# Mutating a minibinder against a bacterial DUF2237 protein

The target is a bacterial DUF2237 domain-containing protein, or possibly one domain of it: MELCMQLNVIGEPLEPCCLDPVTGWMRNGFCDMYEDDVGMHHVCVQVSAEFLEFSKENGNDLTTANEHFPGLKPGDKWCLCTARWMQAFNQDMAPKIFIKSTSIEVLNYIPLPILQQMACDV

The starting design is a 68-residue minibinder: QKSVDEILDEFIAEAKEYLDKPEKDEEERKKYLKILKKYKKKLKERGLSEQEIFLKLAEYAMRHLGLQ

Co-folded model of the target and the binder:
Amino acid sequence: MELCMQLNVIGEPLEPCCLDPVTGWMRNGFCDMYEDDVGMHHVCVQVSAEFLEFSKENGNDLTTANEHFPGLKPGDKWCLCTARWMQAFNQDMAPKIFIKSTSIEVLNYIPLPILQQMACDV
Amino acid sequence: QKSVDEILDEFIAEAKEYLDKPEKDEEERKKYLKILKKYKKKLKERGLSEQEIFLKLAEYAMRHLGLQ
Repeated sequence: MELCMQLNVIGEPLEPCCLDPVTGWMRNGFCDMYEDDVGMHHVCVQVSAEFLEFSKENGNDLTTANEHFPGLKPGDKWCLCTARWMQAFNQDMAPKIFIKSTSIEVLNYIPLPILQQMACDV
Repeated sequence: QKSVDEILDEFIAEAKEYLDKPEKDEEERKKYLKILKKYKKKLKERGLSEQEIFLKLAEYAMRHLGLQ
């Protein structure tokens, strides 16, 4: 795993999200920021069966594997698109997040207290 | 004048070659970033805020290109 010099939402060095399944825009295990990441895959979440079903019903099927995506099972961690996390949160279906593994760039769209409300690691 | 949806469809068409690739080359990344800036500007000219532009681009890319 390469070193990541980016910061998380509490201003500390960004921690890895998951290597199995390997996640991140660059598939490097980190929810780090890249200018070309149009989805802003910055929120490290732990998916539940309920969230996976909600996400599938709302046009984001995270359960079916394809050439570029491994498919997720309940309990898996993933760098979720920021807009999809917000969609889920607005419908009380947001998965828990790992604050230390969530990019500081998320603060441009989601207030820290909301992220802390859904945290499972701090 | 083109609708927001027509602008977004054009963005997908221009960006698809780059965004669908599993491996990304720096020259292609630079070309893509120019495309991204062009479409952000077009959407801003239609009155969308920066957050609305982000959400629309992300939704279209994920829906049409299967980005996960």

The site consists largely of target loops, including W25, the stretch from Y34 to H41, and parts of the stretch from G59 to F69. Strands contribute W78 and C81, while helices supply A83, R84, M86, N108 and Y109. Every structure and verdict here comes from computation, and no affinity has been measured.

The starting design is the first to serve as the current lead, against which each variant is compared.

## Q68H

Determine whether predicted binding rises after Q68H. No, it stays about flat.

At the binder's C-terminus, Q68 rests against target F69 and hydrogen-bonds to the backbone of target D61, while its own backbone bonds to target W78. Histidine keeps F69 and adds target L62 but loses the hydrogen bonds. The trade appears even, and glutamine stays.

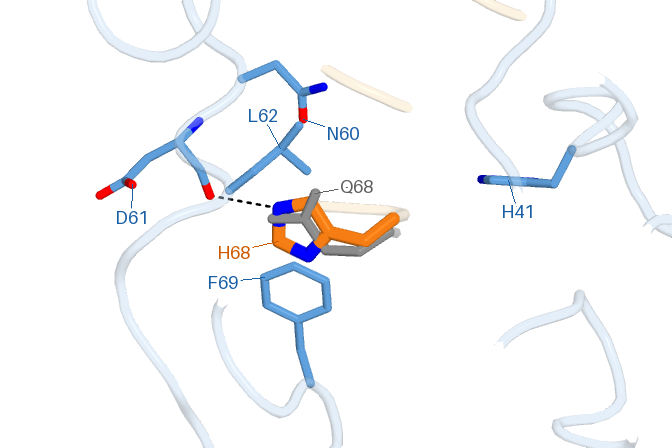
Q68H beside target N60, D61, L62 and F69, with the old side chain gray, the new one orange and target residues blue. In every panel, a dashed line is a polar contact in that particular model; the text follows the consensus of the predictions, so the two can differ.

## L19I + L33M + E59D + M62R

Does L19I + L33M + E59D + M62R make the binder stickier in the model? No, less sticky, and the variant is dropped.

No reliable complex emerges. In the current lead, L19 touches target W25, L33 meets target E35 and D36, E59 forms a salt bridge with target R84, and M62 lies against target C81 and R84. A shorter acid might miss R84 and an arginine might repel it, but neither idea is tested alone.

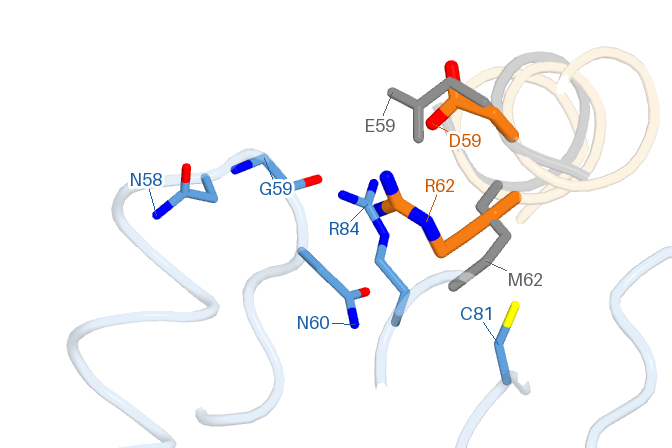
M62R and E59D laid onto the earlier pose, near target N60, C81 and R84.

## Q51V

True or false: with Q51V, the binder is predicted to bind less well than the current lead. False; it is expected to bind about as well.

In helix 3, Q51 leans on target Y109, whereas valine meets target M86. Binder Q68 also loses its backbone bond to target W78. The new nonpolar contact may offset these losses, and the current lead stands.

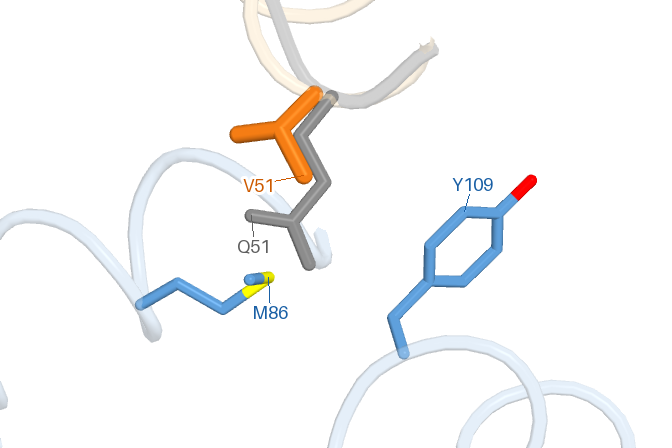
Q51V near target M86 and Y109, with the old binder laid onto the new pose.

## P22Y + K38R + F54V + M62K

Would ordering P22Y + K38R + F54V + M62K give me a better binder, going by the prediction? No, a worse one, so it is set aside.

The model cannot place this variant with confidence. Beforehand, P22 touches target H68, K38 has no consistent partner, and F54 spans target M40, T82, A83 and Y109. Valine may be too short for that surface, and lysine at 62 brings positive charge toward target R84, though the causes cannot be separated.

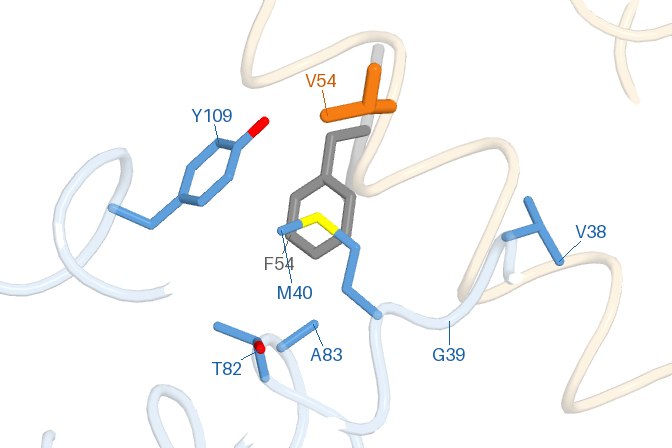
F54V laid onto the earlier pose, near target M40, T82, A83 and Y109.

## Y32I + M62D + G66P + Q68H

Determine whether predicted binding rises after Y32I + M62D + G66P + Q68H. Yes, it rises, and this variant becomes the current lead.

Binder D62 replaces methionine's packing with a salt bridge to target R84, a natural match of charges. Binder H68 retains glutamine's contacts, adding a hydrogen bond to target N60 and packing against target L62. I32 only grazes target D36, where tyrosine rested, and P66 brushes target N66, where glycine had no regular partner.

Elsewhere, binder L19 and L36 gain target V38, while Y18 lets go of target D36. The salt bridge is a plausible contributor, but no mutation can claim the gain, and Q68H alone was neutral.

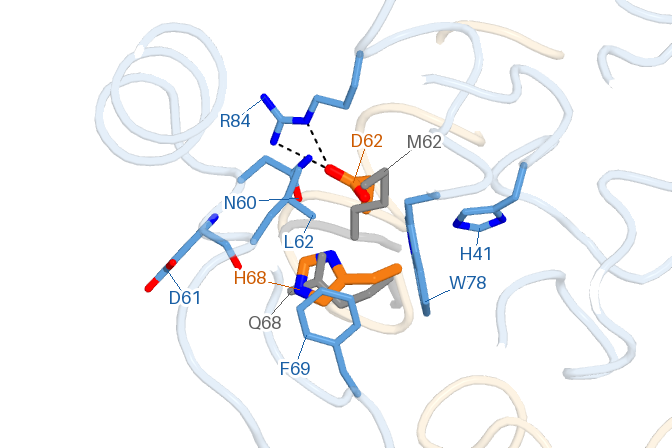
Q68H and M62D among target N60, D61, L62, F69, W78 and R84.

## R29I + Q51N + F54V + L55S

Does R29I + Q51N + F54V + L55S make the binder stickier in the model? No, far less sticky, and none of it is kept.

The binding position becomes uncertain. Isoleucine cannot reproduce R29's salt bridge to target D36. The other mutations shrink helix 3 side chains that all touch target Y109, with F54 also covering target M40 and L55 covering target A83 and M86. Losing charge pairing and nonpolar coverage together probably explains the drop.

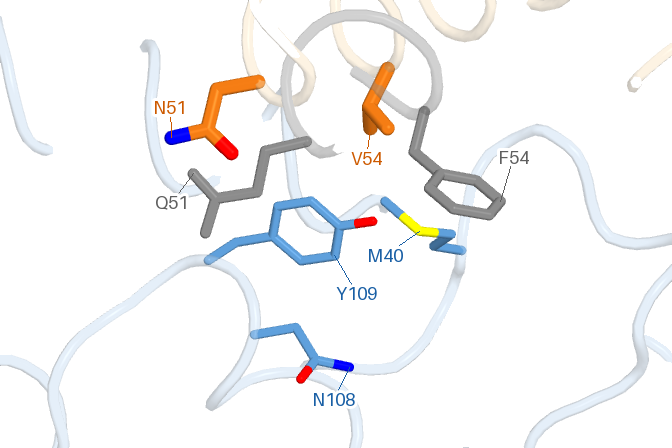
F54V and Q51N near target M40, N108 and Y109.

## K21R

True or false: with K21R, the binder is predicted to bind less well than the current lead. False; it is expected to bind better, and takes over as the current lead.

Position 21 lies in the loop after helix 1. Both side chains are positive and neither holds a consistent contact with the target here, so the contacts do not explain the gain.

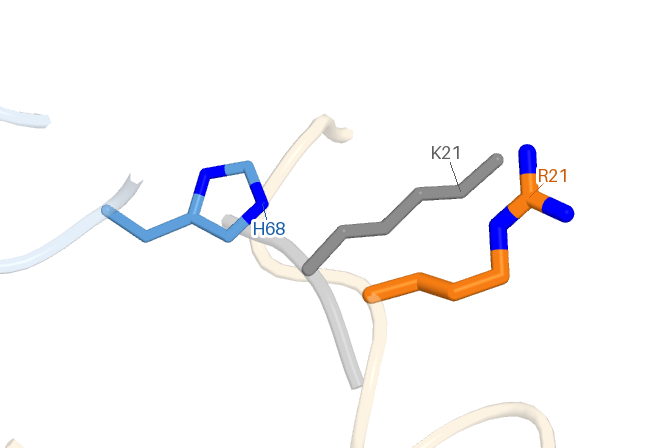
K21R near target H68.

## Q51Y

Would ordering Q51Y give me a better binder, going by the prediction? No, a worse one, so Q51 remains.

Tyrosine keeps glutamine's contact with target Y109 and adds target M86. However, binder L55 loses target Y109, R29 stops packing against target D36, and L19 moves from target V38 to W25. Despite new contacts for binder F54 and D62, the large ring may nudge the binder into a poorer fit.

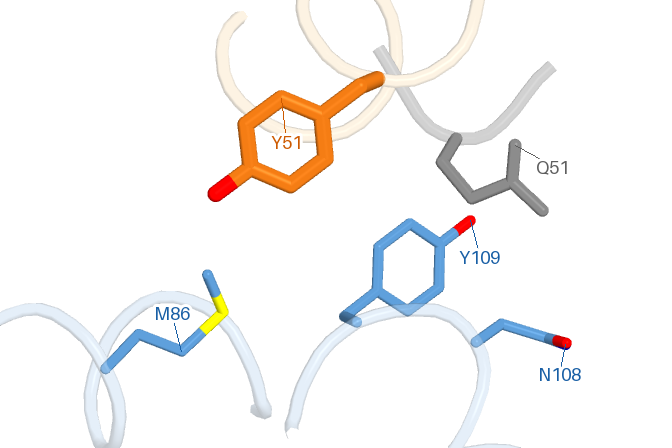
Q51Y beside target M86, N108 and Y109.

## L19E

Determine whether predicted binding rises after L19E. No, it falls sharply, and leucine is retained.

In helix 1, L19 sits against target V38, while glutamate finds no lasting partner. Binder H68 also loses its bond to the backbone of target D61, and fresh contacts from binder A58, A61 and L67 do not compensate. A charged group is probably ill suited to covering a nonpolar valine.

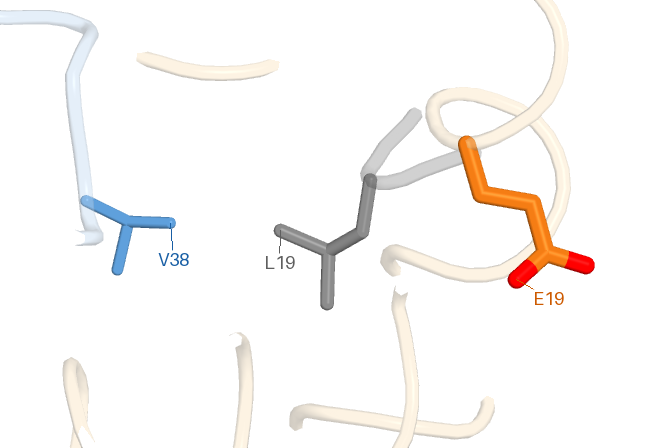
L19E beside target V38.

## K24R + L36G + A58L + D62E

Does K24R + L36G + A58L + D62E make the binder stickier in the model? No, much less sticky, and it is discarded.

There is no dependable complex to inspect. In the current lead, K24 touches target W25, L36 covers target V38, A58 skims target V38, G39 and M40, and D62 pairs with target R84. Glycine removes packing and can weaken helix 2, while leucine may crowd position 58. Glutamate preserves the charge at 62, and its own effect is unknown.

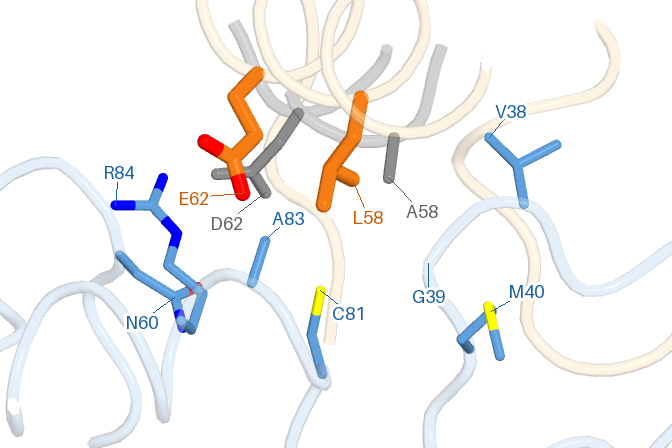
A58L and D62E near target V38, G39, M40 and R84.

## P22D + A58L + D62Y + L67Q

True or false: with P22D + A58L + D62Y + L67Q, the binder is predicted to bind less well than the current lead. True, by a wide margin, so the current lead holds.

Again the model settles on no clear placement. Tyrosine removes the charge facing target R84, and leucine again enlarges A58. The loop mutations replace P22, which touches target H68, and L67, which lightly meets target H41, C81 and their surroundings. Any of these could contribute.

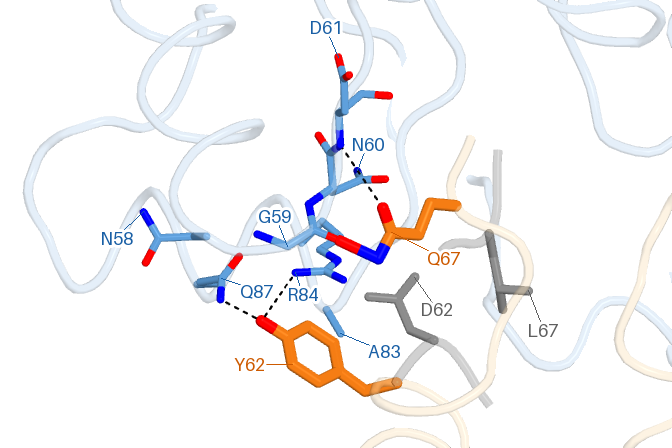
L67Q and D62Y near target N60, D61 and R84.

## I32H

Would ordering I32H give me a better binder, going by the prediction? No, a worse one, and I32 stays.

Histidine in helix 2 presses against target D36, which isoleucine hardly reaches. Meanwhile, binder R29 loses its packing with that aspartate and L19 loses target V38. The new contact may come at the expense of more useful ones.

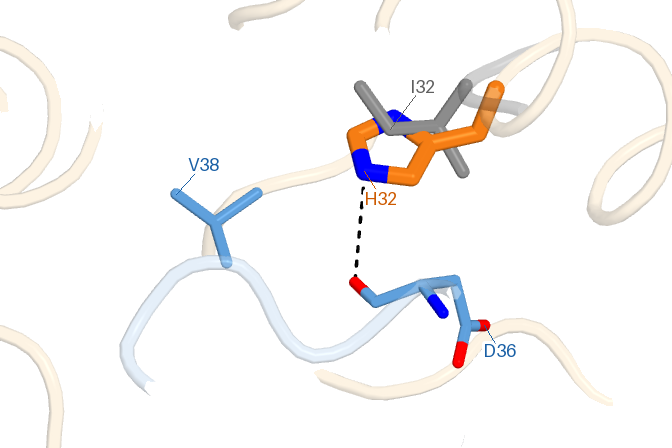
I32H beside target D36 and V38.

## F54K

Determine whether predicted binding rises after F54K. Yes, it rises, making this variant the current lead.

Phenylalanine in helix 3 touches target M40 and Y109. Lysine keeps only M40, where its long hydrocarbon stem can still pack. Binder F11 now reaches target V38, and A58 settles against target G39. Lysine gains no salt bridge, so the benefit may come from a flexible side chain letting the binder sit closer to this loop.

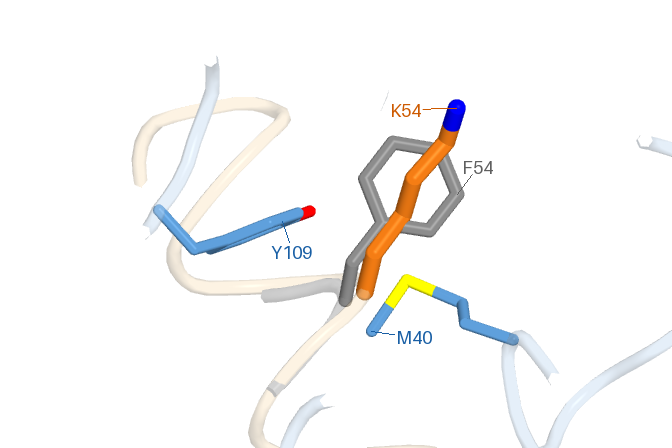
F54K beside target M40 and Y109.

## R21H + L36F + L57T + L67F

Does R21H + L36F + L57T + L67F make the binder stickier in the model? No, less sticky, and it is not carried forward.

R21 touches target H68 in the current lead, and histidine does likewise. F36 still packs against target V38, and T57, like leucine, only skims it. F67 turns light contacts into packing with target W25, R27 and H41, while binder D62 and H68 also gain contacts. These additions leave the decline unexplained.

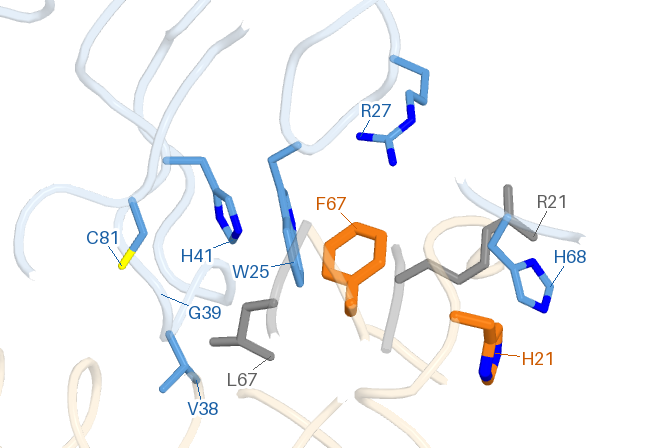
L67F and R21H near target W25, R27, H41 and H68.

## R21E

True or false: with R21E, the binder is predicted to bind less well than the current lead. False; it is expected to bind about equally well.

Glutamate reverses this loop residue's charge and gives up the contact with target H68. Neither feature seems important in the current lead, which keeps R21.

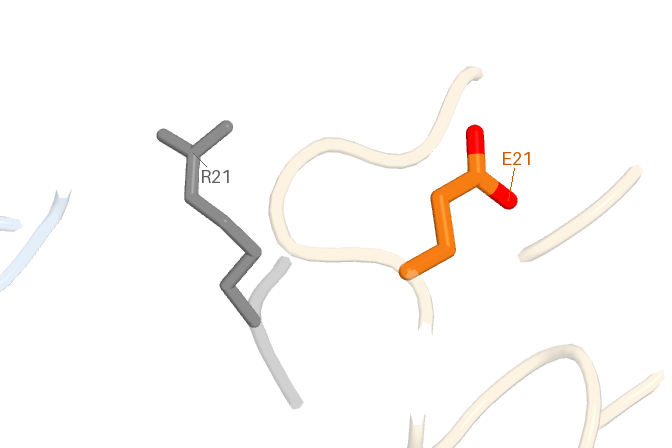
R21E with the old binder laid onto the new pose and no target residue close enough to draw.

## R21A

Would ordering R21A give me a better binder, going by the prediction? No, a roughly equivalent one, so R21 stays.

Alanine only brushes target W25 and H68, where arginine rests against the latter. Like glutamate, it suggests that this position is tolerant, leaving the earlier gain from K21R without a clear cause.

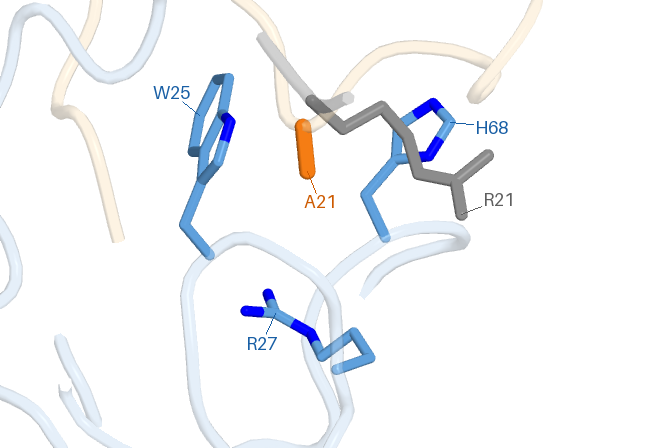
R21A near target W25, R27 and H68.

## What this target wants from a binder

The best design overall carries K21R + Y32I + F54K + M62D + G66P + Q68H. It is predicted to bind far better than the start, with a confidently modelled interface.

Its sequence is: QKSVDEILDEFIAEAKEYLDRPEKDEEERKKILKILKKYKKKLKERGLSEQEIKLKLAEYADRHLPLH

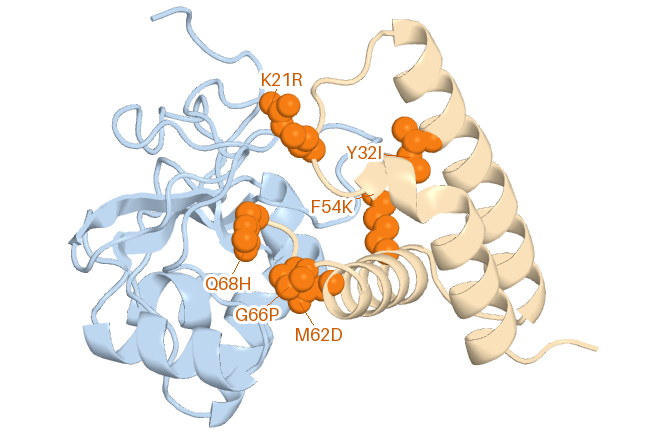
The final complex, with the target pale blue, the binder pale orange and side chains that differ from the start as orange spheres.

The predictions favor nonpolar coverage of target V38 by binder F11, L19 and L36, with the clearest evidence at 19. Target M40 is better served by lysine than phenylalanine at binder 54. Nearby, a small A58 fits against target G39 and L55 covers target A83 and M86, while glutamine at 51 meets target N108 and Y109.

The favored design also pairs opposite charges, binder R29 with target D36 and binder D62 with target R84. Its terminal H68 bonds to target D61 and W78 and rests against target F69. Neither salt bridge is tested alone, and histidine by itself brings no predicted gain. Binder position 21 accepts arginine, glutamate or alanine about equally.

The predictions argue against glutamate at binder 19, tyrosine at 51 and histidine at 32. More tentatively, because the evidence comes from combined mutations, they discourage shrinking L36, F54 or L55 to small side chains, enlarging A58, or placing a positive charge at 62. Extra contacts alone do not ensure better predicted binding, so judge each mutation by what happens across the whole interface.